User: The target is a GyrI-like domain-containing protein from Edaphocola: MEPQVVMLEPIRIGGYSTQTSYLVNTLAQLWGRFMPQRKQIQLPADDNLYSVAVYPEDFFEGMQPGKLFERRAAVCMNEATVLLPDMEEWIIPGGLYAVFRHVGAHTDMRTIDYIFREWLPQNGFYALDARPHFEILGAKYKQGDPASEEDIYIPVRKK
The starting binder is a nanobody: QVQLVESGGRLVQTGGSLRLSCAASGDISSTFFMGWFRQAPGKEREFVAAIRVSDGSTYYADSVAGRFTISRDNAKNTVALQMNSLKPEDTAIYYCAALHGVYLRGDPRYWGQGTQVTVSS

Co-folded model of the target and the binder:
């Protein structure tokens, strides 16, 4: 599997966030809070959902199971978008991203395993960058379905 | 995928010792940590102990530190939890866990079916 490496413009997003770790997984609670409320967001910029992971700068060095990182559940915004009062806004920074097509259920980790175990160490041209990782969940996303499709965006920089 | 099978849970007296074992099968090459969680009746599942696959570093919940020891046999893909000085509050179903790498969505923790530990007074 070879990714497309693309240059993205910054993306404005808005929604909810949580702090999580391998010891205390709050991701299901995050999405359980977000999904009912997202329908009240006025005029999102597209119909996609954005699943974002924001890692501390040293997260992958000397990993500990209790080390916290941030997850975000969000929609894309433009100038007309009106979020709920308790929602937060963020910018996914622009720049180079390696884009991988995932086909499978959300519990299928094969694409993530390939990216970090095989592609990143072996590709020769790109290194992981310190910007957020994210997925765009579009019309082909089907939670729990092995035929589900989504794109995984991994921030990269030229070596 | 990873499959996990726990064994060793039983009834023991307060102050006693017990050793739990977990056999892992399948591809564990993407597993960062292996460990143990427990769930007492009416409570949420809580962390007990973990061992980092890459270097064997160990981590313990405060409630078990100094009493429990986690270890791993790389050749047999097994993880053990030696439990000493057991207390009634250690009564729970103990779950073996494999903690996979970076995740963007979903729970990266794989679970066994659990083994019951009961500590009587």
């Amino acid at each position: 599997m070879e990714p497309q490496v693309v240059m993205l413009e910054p993306i404005r997003i808005g929604g909810y966030s949580t702090q999580t770790s391998y010891l205390v997984n709050t991701l299901a609670q995050l999405w359980g809070r977000f999904m009912p409320q997202r329908k009240q967001i006025q005029l999102p910029a597209d119909d996609n959902l954005y699943s974002v992971a924001v890692y501390p700068e040293d997260f992958f060095e000397g990993m500990q199971p209790g080390k916290l990182f941030e997850r975000r559940a969000a929609v894309c915004m433009n100038e007309a978008t009106v979020l709920l009062p308790d929602m937060e806004e963020w910018i996914i920074p622009g720049g180079l991203y390696a884009v991988f097509r995932h086909v499978g259920a959300h519990t299928d980790m094969r694409t993530i395993d390939y990216i970090f175990r095989e592609w990143l160490p072996q590709n020769g041209f790109y290194a992981l960058d310190a910007r957020p990782h994210f997925e765009i969940l579009g019309a082909k996303y089907k939670q729990g379905d092995p035929a589900s499709e989504e794109d995984i965006y991994i921030p990269v920089r030229k070596k | 995928q990873v499959q996990l099978v726990e064994s060793g849970g039983r009834l023991v007296q307060t102050g006693g010792s017990l050793r739990l074992s977990c056999a892992a099968s399948g591809d564990i090459s993407s597993t960062f940590f292996m460990g143990w969680f427990r769930q007492a009746p009416g409570k949420e599942r809580e962390f007990v102990a973990a061992i980092r696959v890459s270097d064997g570093s160990t981590y313990y919940a405060d409630s078990v530190a100094g009493r429990f020891t986690i270890s791993r046999d790389n050749a047999k893909n097994t993880v053990a939890l030696q439990m000493n000085s057991l207390k009634p509050e250690d009564t729970a179903i103990y779950y073996c866990a494999a903690l996979h790498g970076v995740y963007l969505r979903g729970d990266p923790r794989y679970w066994g079916q659990g083994t019951q530990v009961t500590v009587s007074s």
Where do they meet?

Advisor: The binder's CDR3 reaches between target helices and strands, contacting Y22, R71 and the acidic pair E135 and E150. CDR1 meets target D113 and R117, CDR2 lies against target M63 to P65, and framework residues F37 and F47 touch target L23. Numbering is sequential along each chain, not an antibody scheme. All structures and binding effects here are computed, not measured in a laboratory.

User: In what direction, if any, would S30K/F33W/R52D/R105K move predicted binding?

Advisor: Sharply downward, with no reliable pose. Binder S30 and R52 originally hydrogen-bond to target D113 and M63, F33 rests on target Y22, and R105 forms salt bridges with the acidic pair. No single mutation can be blamed.

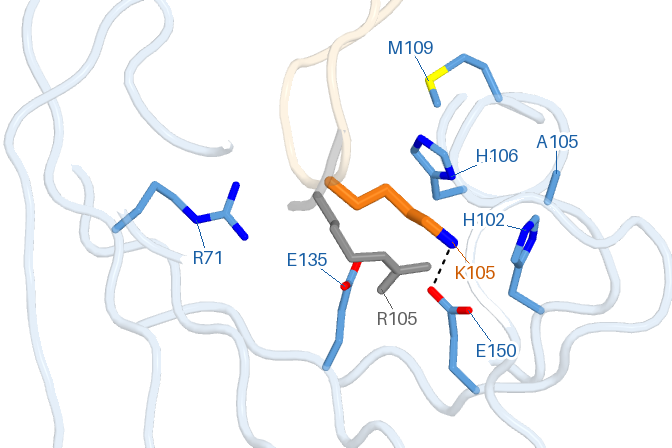
R105K near target E135 and E150, with the old side chain gray, the new one orange and target residues blue. The close-ups each come from a single predicted structure, whose polar contacts are dashed; some don't hold up in repeat predictions, and the text doesn't count them.

User: Is F33Y/R52W/Y103F expected to increase affinity?

Advisor: No; a large decrease is expected, and the model cannot settle on a complex. Binder Y103, which lies against target T20, Y22 and F69, loses only a hydroxyl, while R52 trades a charged hydrogen-bond donor for a bulky ring. Their effects cannot be separated.

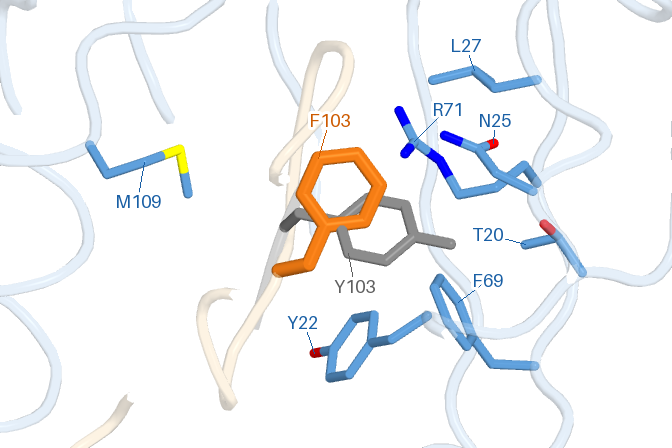
Y103F with target T20, Y22 and F69.

User: Is it true that G106N/D107Y/R109L would leave predicted binding unaffected?

Advisor: No, it would drop steeply, leaving the placement uncertain. Binder D107 and R109 hydrogen-bond to target N25 and the L23 backbone, and replacing both may strip away useful polar anchors.

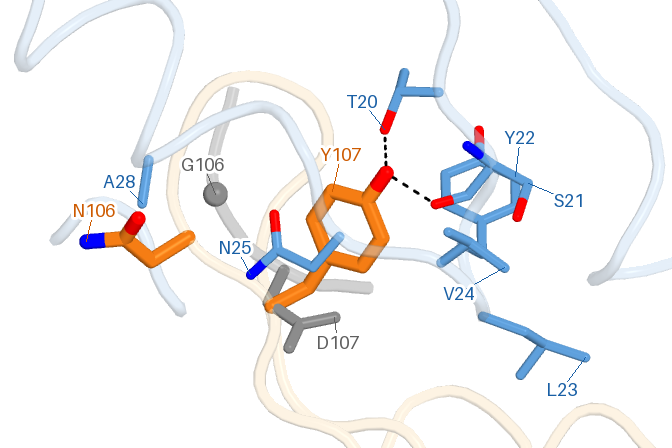
D107Y and G106N near target L23, V24 and N25.

User: Does F33Y/A50D/Y59S/Y103H push predicted affinity up or down?

Advisor: Far down, again without a dependable pose. Binder F33, A50 and Y59 all adjoin target P65, so adding a charge and removing a ring there could spoil the packing. The starting design remains the current lead.

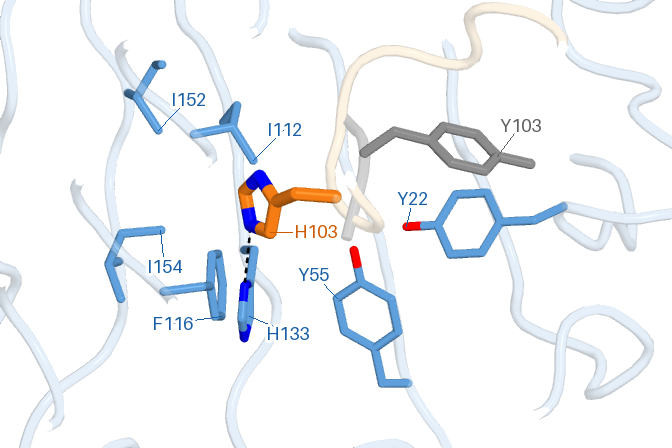
Y103H with target Y22, Y55 and F116.

User: Would S29Y/Y103R/P108H likely compromise the binder's hold?

Advisor: Unlikely; the hold is predicted to tighten, and this variant becomes the current lead. The pose shifts, and binder R103 forms salt bridges with target E135 and E150, a plausible gain from matching charges. Binder H108 adds a hydrogen bond to the target Y22 backbone, while Y29 gives up serine's bond to target R117.

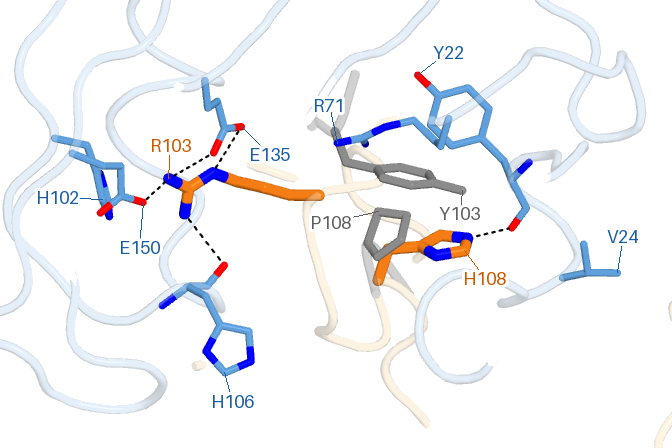
Y103R and P108H with target Y22, E135 and E150.

User: Is predicted binding enhanced by Y29D/R103G/L104F?

Advisor: No, diminished. In a shifted pose, binder F104 finds broad contact with target I112, H133 and I152, but glycine at 103 cannot pair with the acids. The new packing apparently fails to compensate.

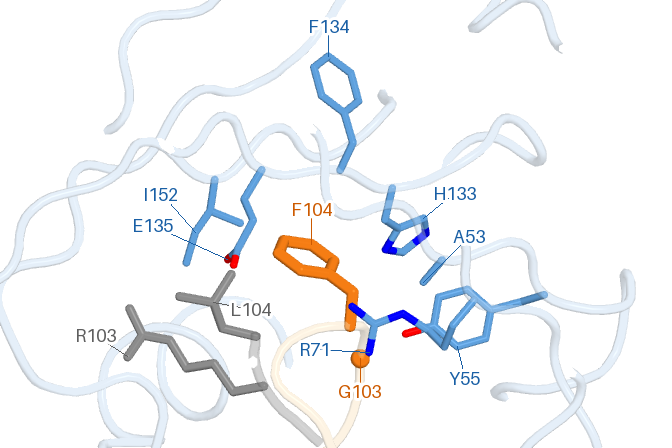
L104F and R103G near target R71, H133 and E135, with the old binder laid onto the new pose.

User: Which way would L99I/R105F/G106A/D107A move predicted binding?

Advisor: Strongly downward. Binder F105 keeps arginine's packing on target W31 but loses its hydrogen bond to target Q143, and binder H108 lets go of target Y22. The other mutated positions keep similar contacts, so the size of the fall is only partly explained.

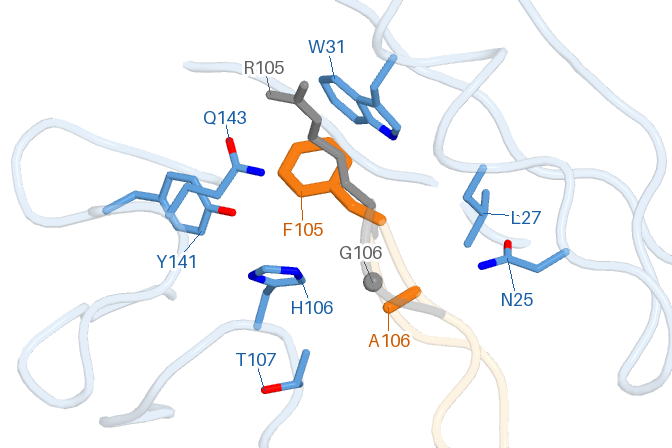
R105F and G106A near target W31, Y141 and Q143.

User: Is F33G/G101L/R105V/D107S expected to raise affinity?

Advisor: No; a severe decrease is expected, with no trustworthy pose. Glycine removes the binder ring resting on target Y22, M63 and P65, and valine cannot reproduce binder R105's bond to target Q143. Either could contribute.

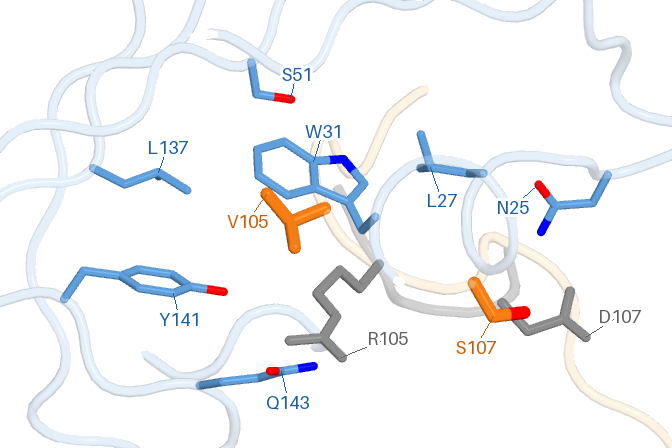
R105V and D107S near target N25, W31 and Q143.

User: Would G101W/R103W/D107Q leave predicted binding unaffected?

Advisor: No, it would fall heavily, and no convincing complex emerges. The binder loses the charge that pairs with target E135 and E150, and two tryptophans may crowd CDR3.

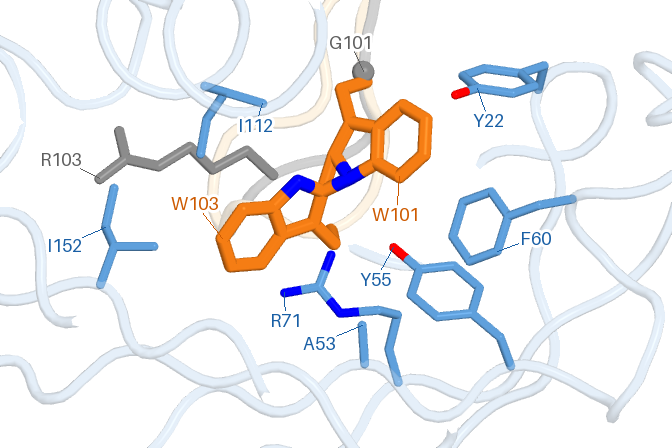
R103W and G101W near target Y55, R71 and I112.

User: I'd welcome your opinion on whether F32I/G101F/V102Q/L104P pushes affinity up or down.

Advisor: Up, by a large predicted margin, making this the current lead. Binder F101 reaches hydrophobic target I112 and F116, which glycine did not, and Q102 adds a side-chain hydrogen bond to target R71. Binder P104 packs against target S51, E135 and L137, bonds through its backbone to target W31 and may stiffen the loop. Binder I32 keeps the old contacts. The credit belongs to the set.

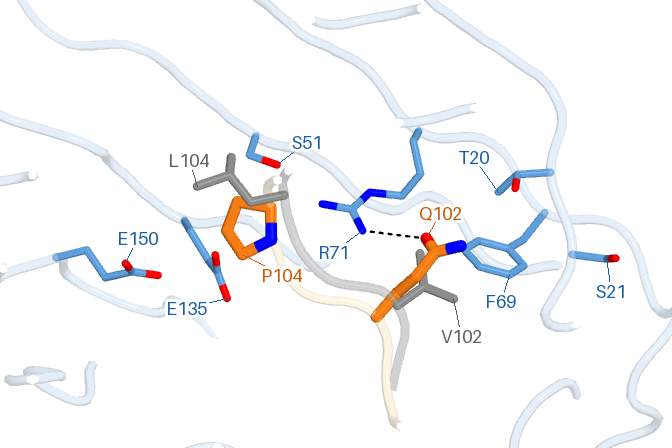
L104P and V102Q with target S51, F69, R71 and E135.

User: Would L99W likely weaken the hold?

Advisor: Yes, considerably, the prediction says. Tryptophan keeps leucine's packing on target Y22 and even bonds to its backbone. However, binder H108 loses its own bond there and binder D107 leaves target N25, suggesting that the larger ring displaces its neighbors.

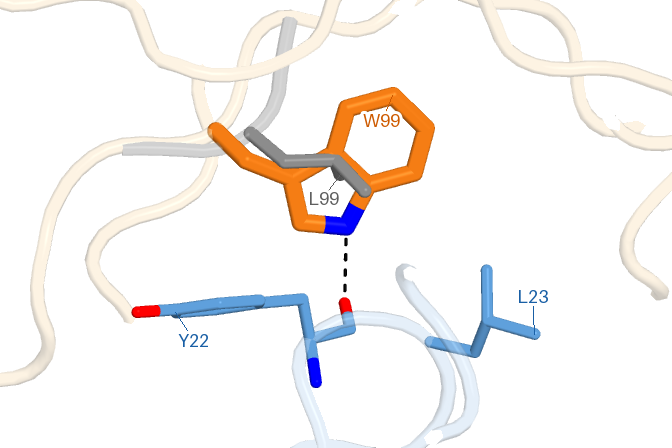
L99W beside target Y22 and L23.

User: Does Y59R/P104Y/R105P enhance predicted binding?

Advisor: No, it diminishes it. Binder positions 59 and 52 both lose hydrogen bonds to the target M63 backbone, and 104 and 105 lose theirs to target W31 and Q143. Binder Y104 still packs on target W31, L137 and Y141, apparently without making up the difference.

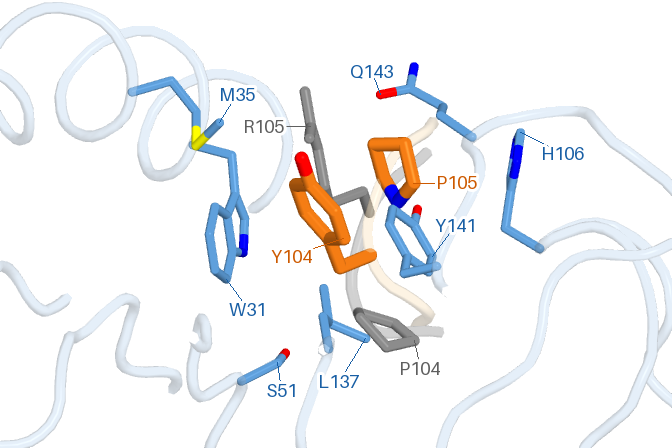
P104Y and R105P near target W31, L137 and Q143.

User: In what direction would Y29Q/S30E/R52Y move predicted binding?

Advisor: Downward. Binder Y29, which in the current lead packs on target D113 and R117, gives way to a glutamine with no lasting contact. Binder E30 loses serine's bond to target D113, which may repel it, and Y52 loses arginine's bond to target M63.

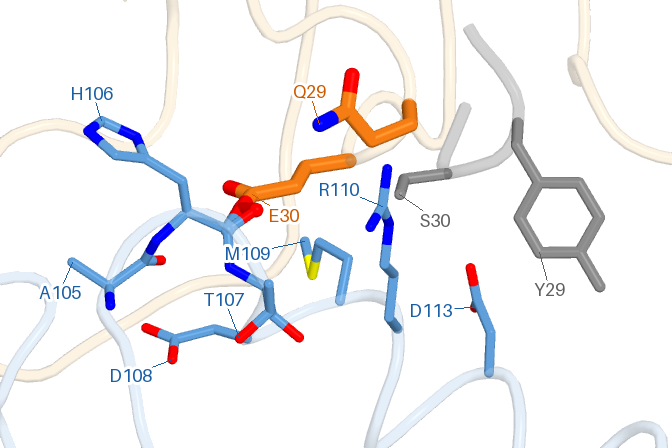
S30E and Y29Q near target M109 and D113.

User: Is R109N expected to increase affinity?

Advisor: Yes, an increase is expected, and this variant is now the current lead. Asparagine only grazes the target, whereas arginine packs on target V24 and N25. The benefit may be indirect, since binder Q102 now hydrogen-bonds to target N25 and binder R103 packs on target H106, although binder R105 loses its bond to target Q143.

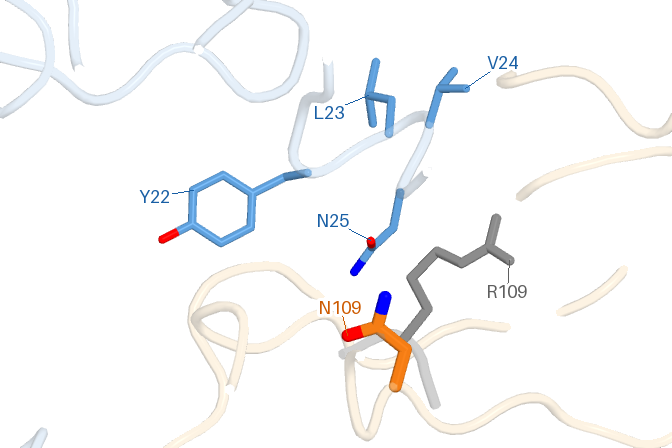
R109N beside target Y22, V24 and N25.

User: Is it true that I28T/Y29S/T31I/R105P would leave predicted binding unaffected?

Advisor: No, it would drop greatly. Binder S29 retains little of tyrosine's contact with target D113 and R117, and P105 abandons target W31, M35 and L137, which arginine's long chain covers. Binder positions 28 and 31 have little contact either way, so the first two losses seem the likelier causes.

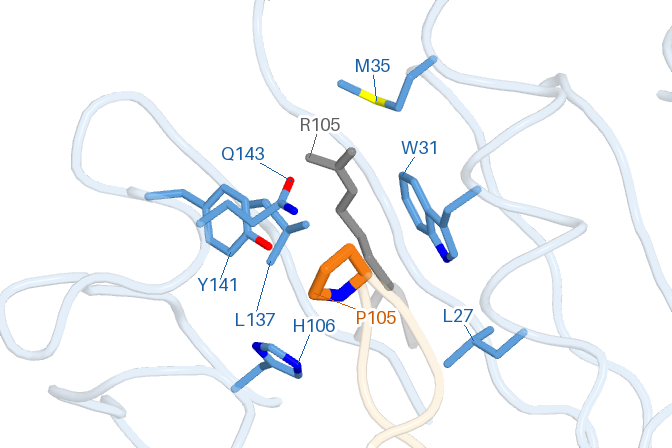
R105P with target W31, M35, H106 and Q143.

User: Does Q102V push predicted affinity up or down?

Advisor: Down, and steeply. Binder Q102 hydrogen-bonds to target T20, N25 and R71 and packs on target L27 and F69, while the shorter, nonpolar valine merely brushes R71. This lone reversal shows how much the modelled interface now depends on glutamine.

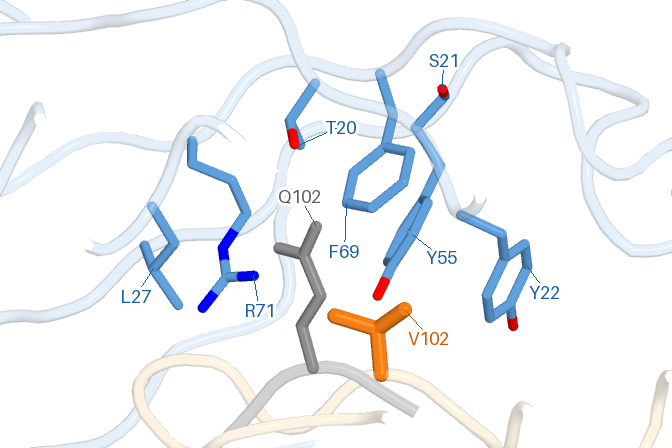
Q102V with target T20, L27, F69 and R71.

User: Would Y110L likely compromise the hold?

Advisor: Unlikely; the predicted hold stays about the same. Binder Y110 only skims target T107 and leucine makes no steady contact, so there seems little to lose. The current lead is unchanged.

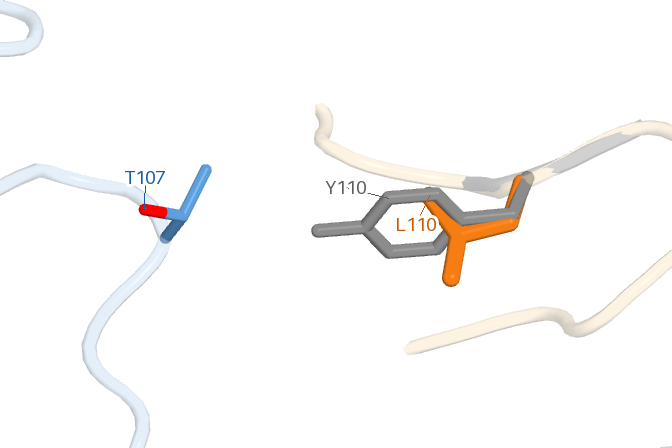
Y110L near target T107.

User: Which design comes out best overall?

Advisor: The one carrying S29Y/F32I/G101F/V102Q/Y103R/L104P/P108H/R109N, with a confidently modelled interface and far better predicted binding than the start: QVQLVESGGRLVQTGGSLRLSCAASGDIYSTIFMGWFRQAPGKEREFVAAIRVSDGSTYYADSVAGRFTISRDNAKNTVALQMNSLKPEDTAIYYCAALHFQRPRGDHNYWGQGTQVTVSS

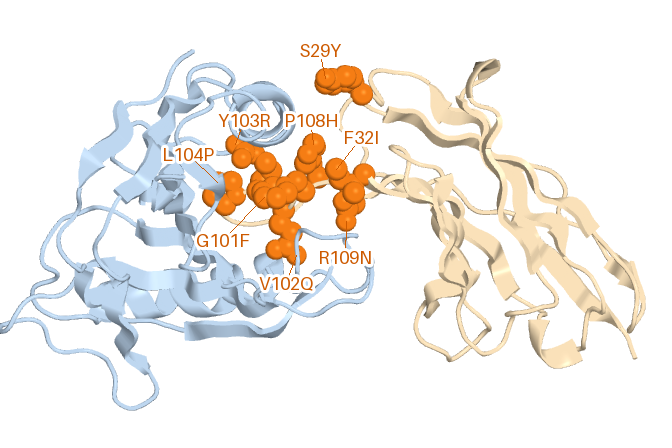
The final complex, with the target pale blue, the binder pale orange and side chains differing from the start as orange spheres.

User: What does this target want from a binder?

Advisor: The predictions favor a CDR3 that matches a mixed surface. That means binder F101 against hydrophobic target I112 and F116, Q102 bonding to target T20, N25 and R71, and positively charged R103 at target E135 and E150. Compact P104 sits by target L137, and long R105 lies along target W31 and M35. Of these, only Q102 has support from a single mutation.

Around that core, they favor binder Y29 and a small, polar S30 at target D113, F33 on target Y22, and R52 and Y59 along the target loop from G62 to P65. Asparagine beats arginine at binder 109, and 110 tolerates leucine.

They disfavor tryptophan at binder 99 and valine at 102 in the later designs. Variants that replace R103, R105 or Y29 also fare worse, though always alongside other mutations.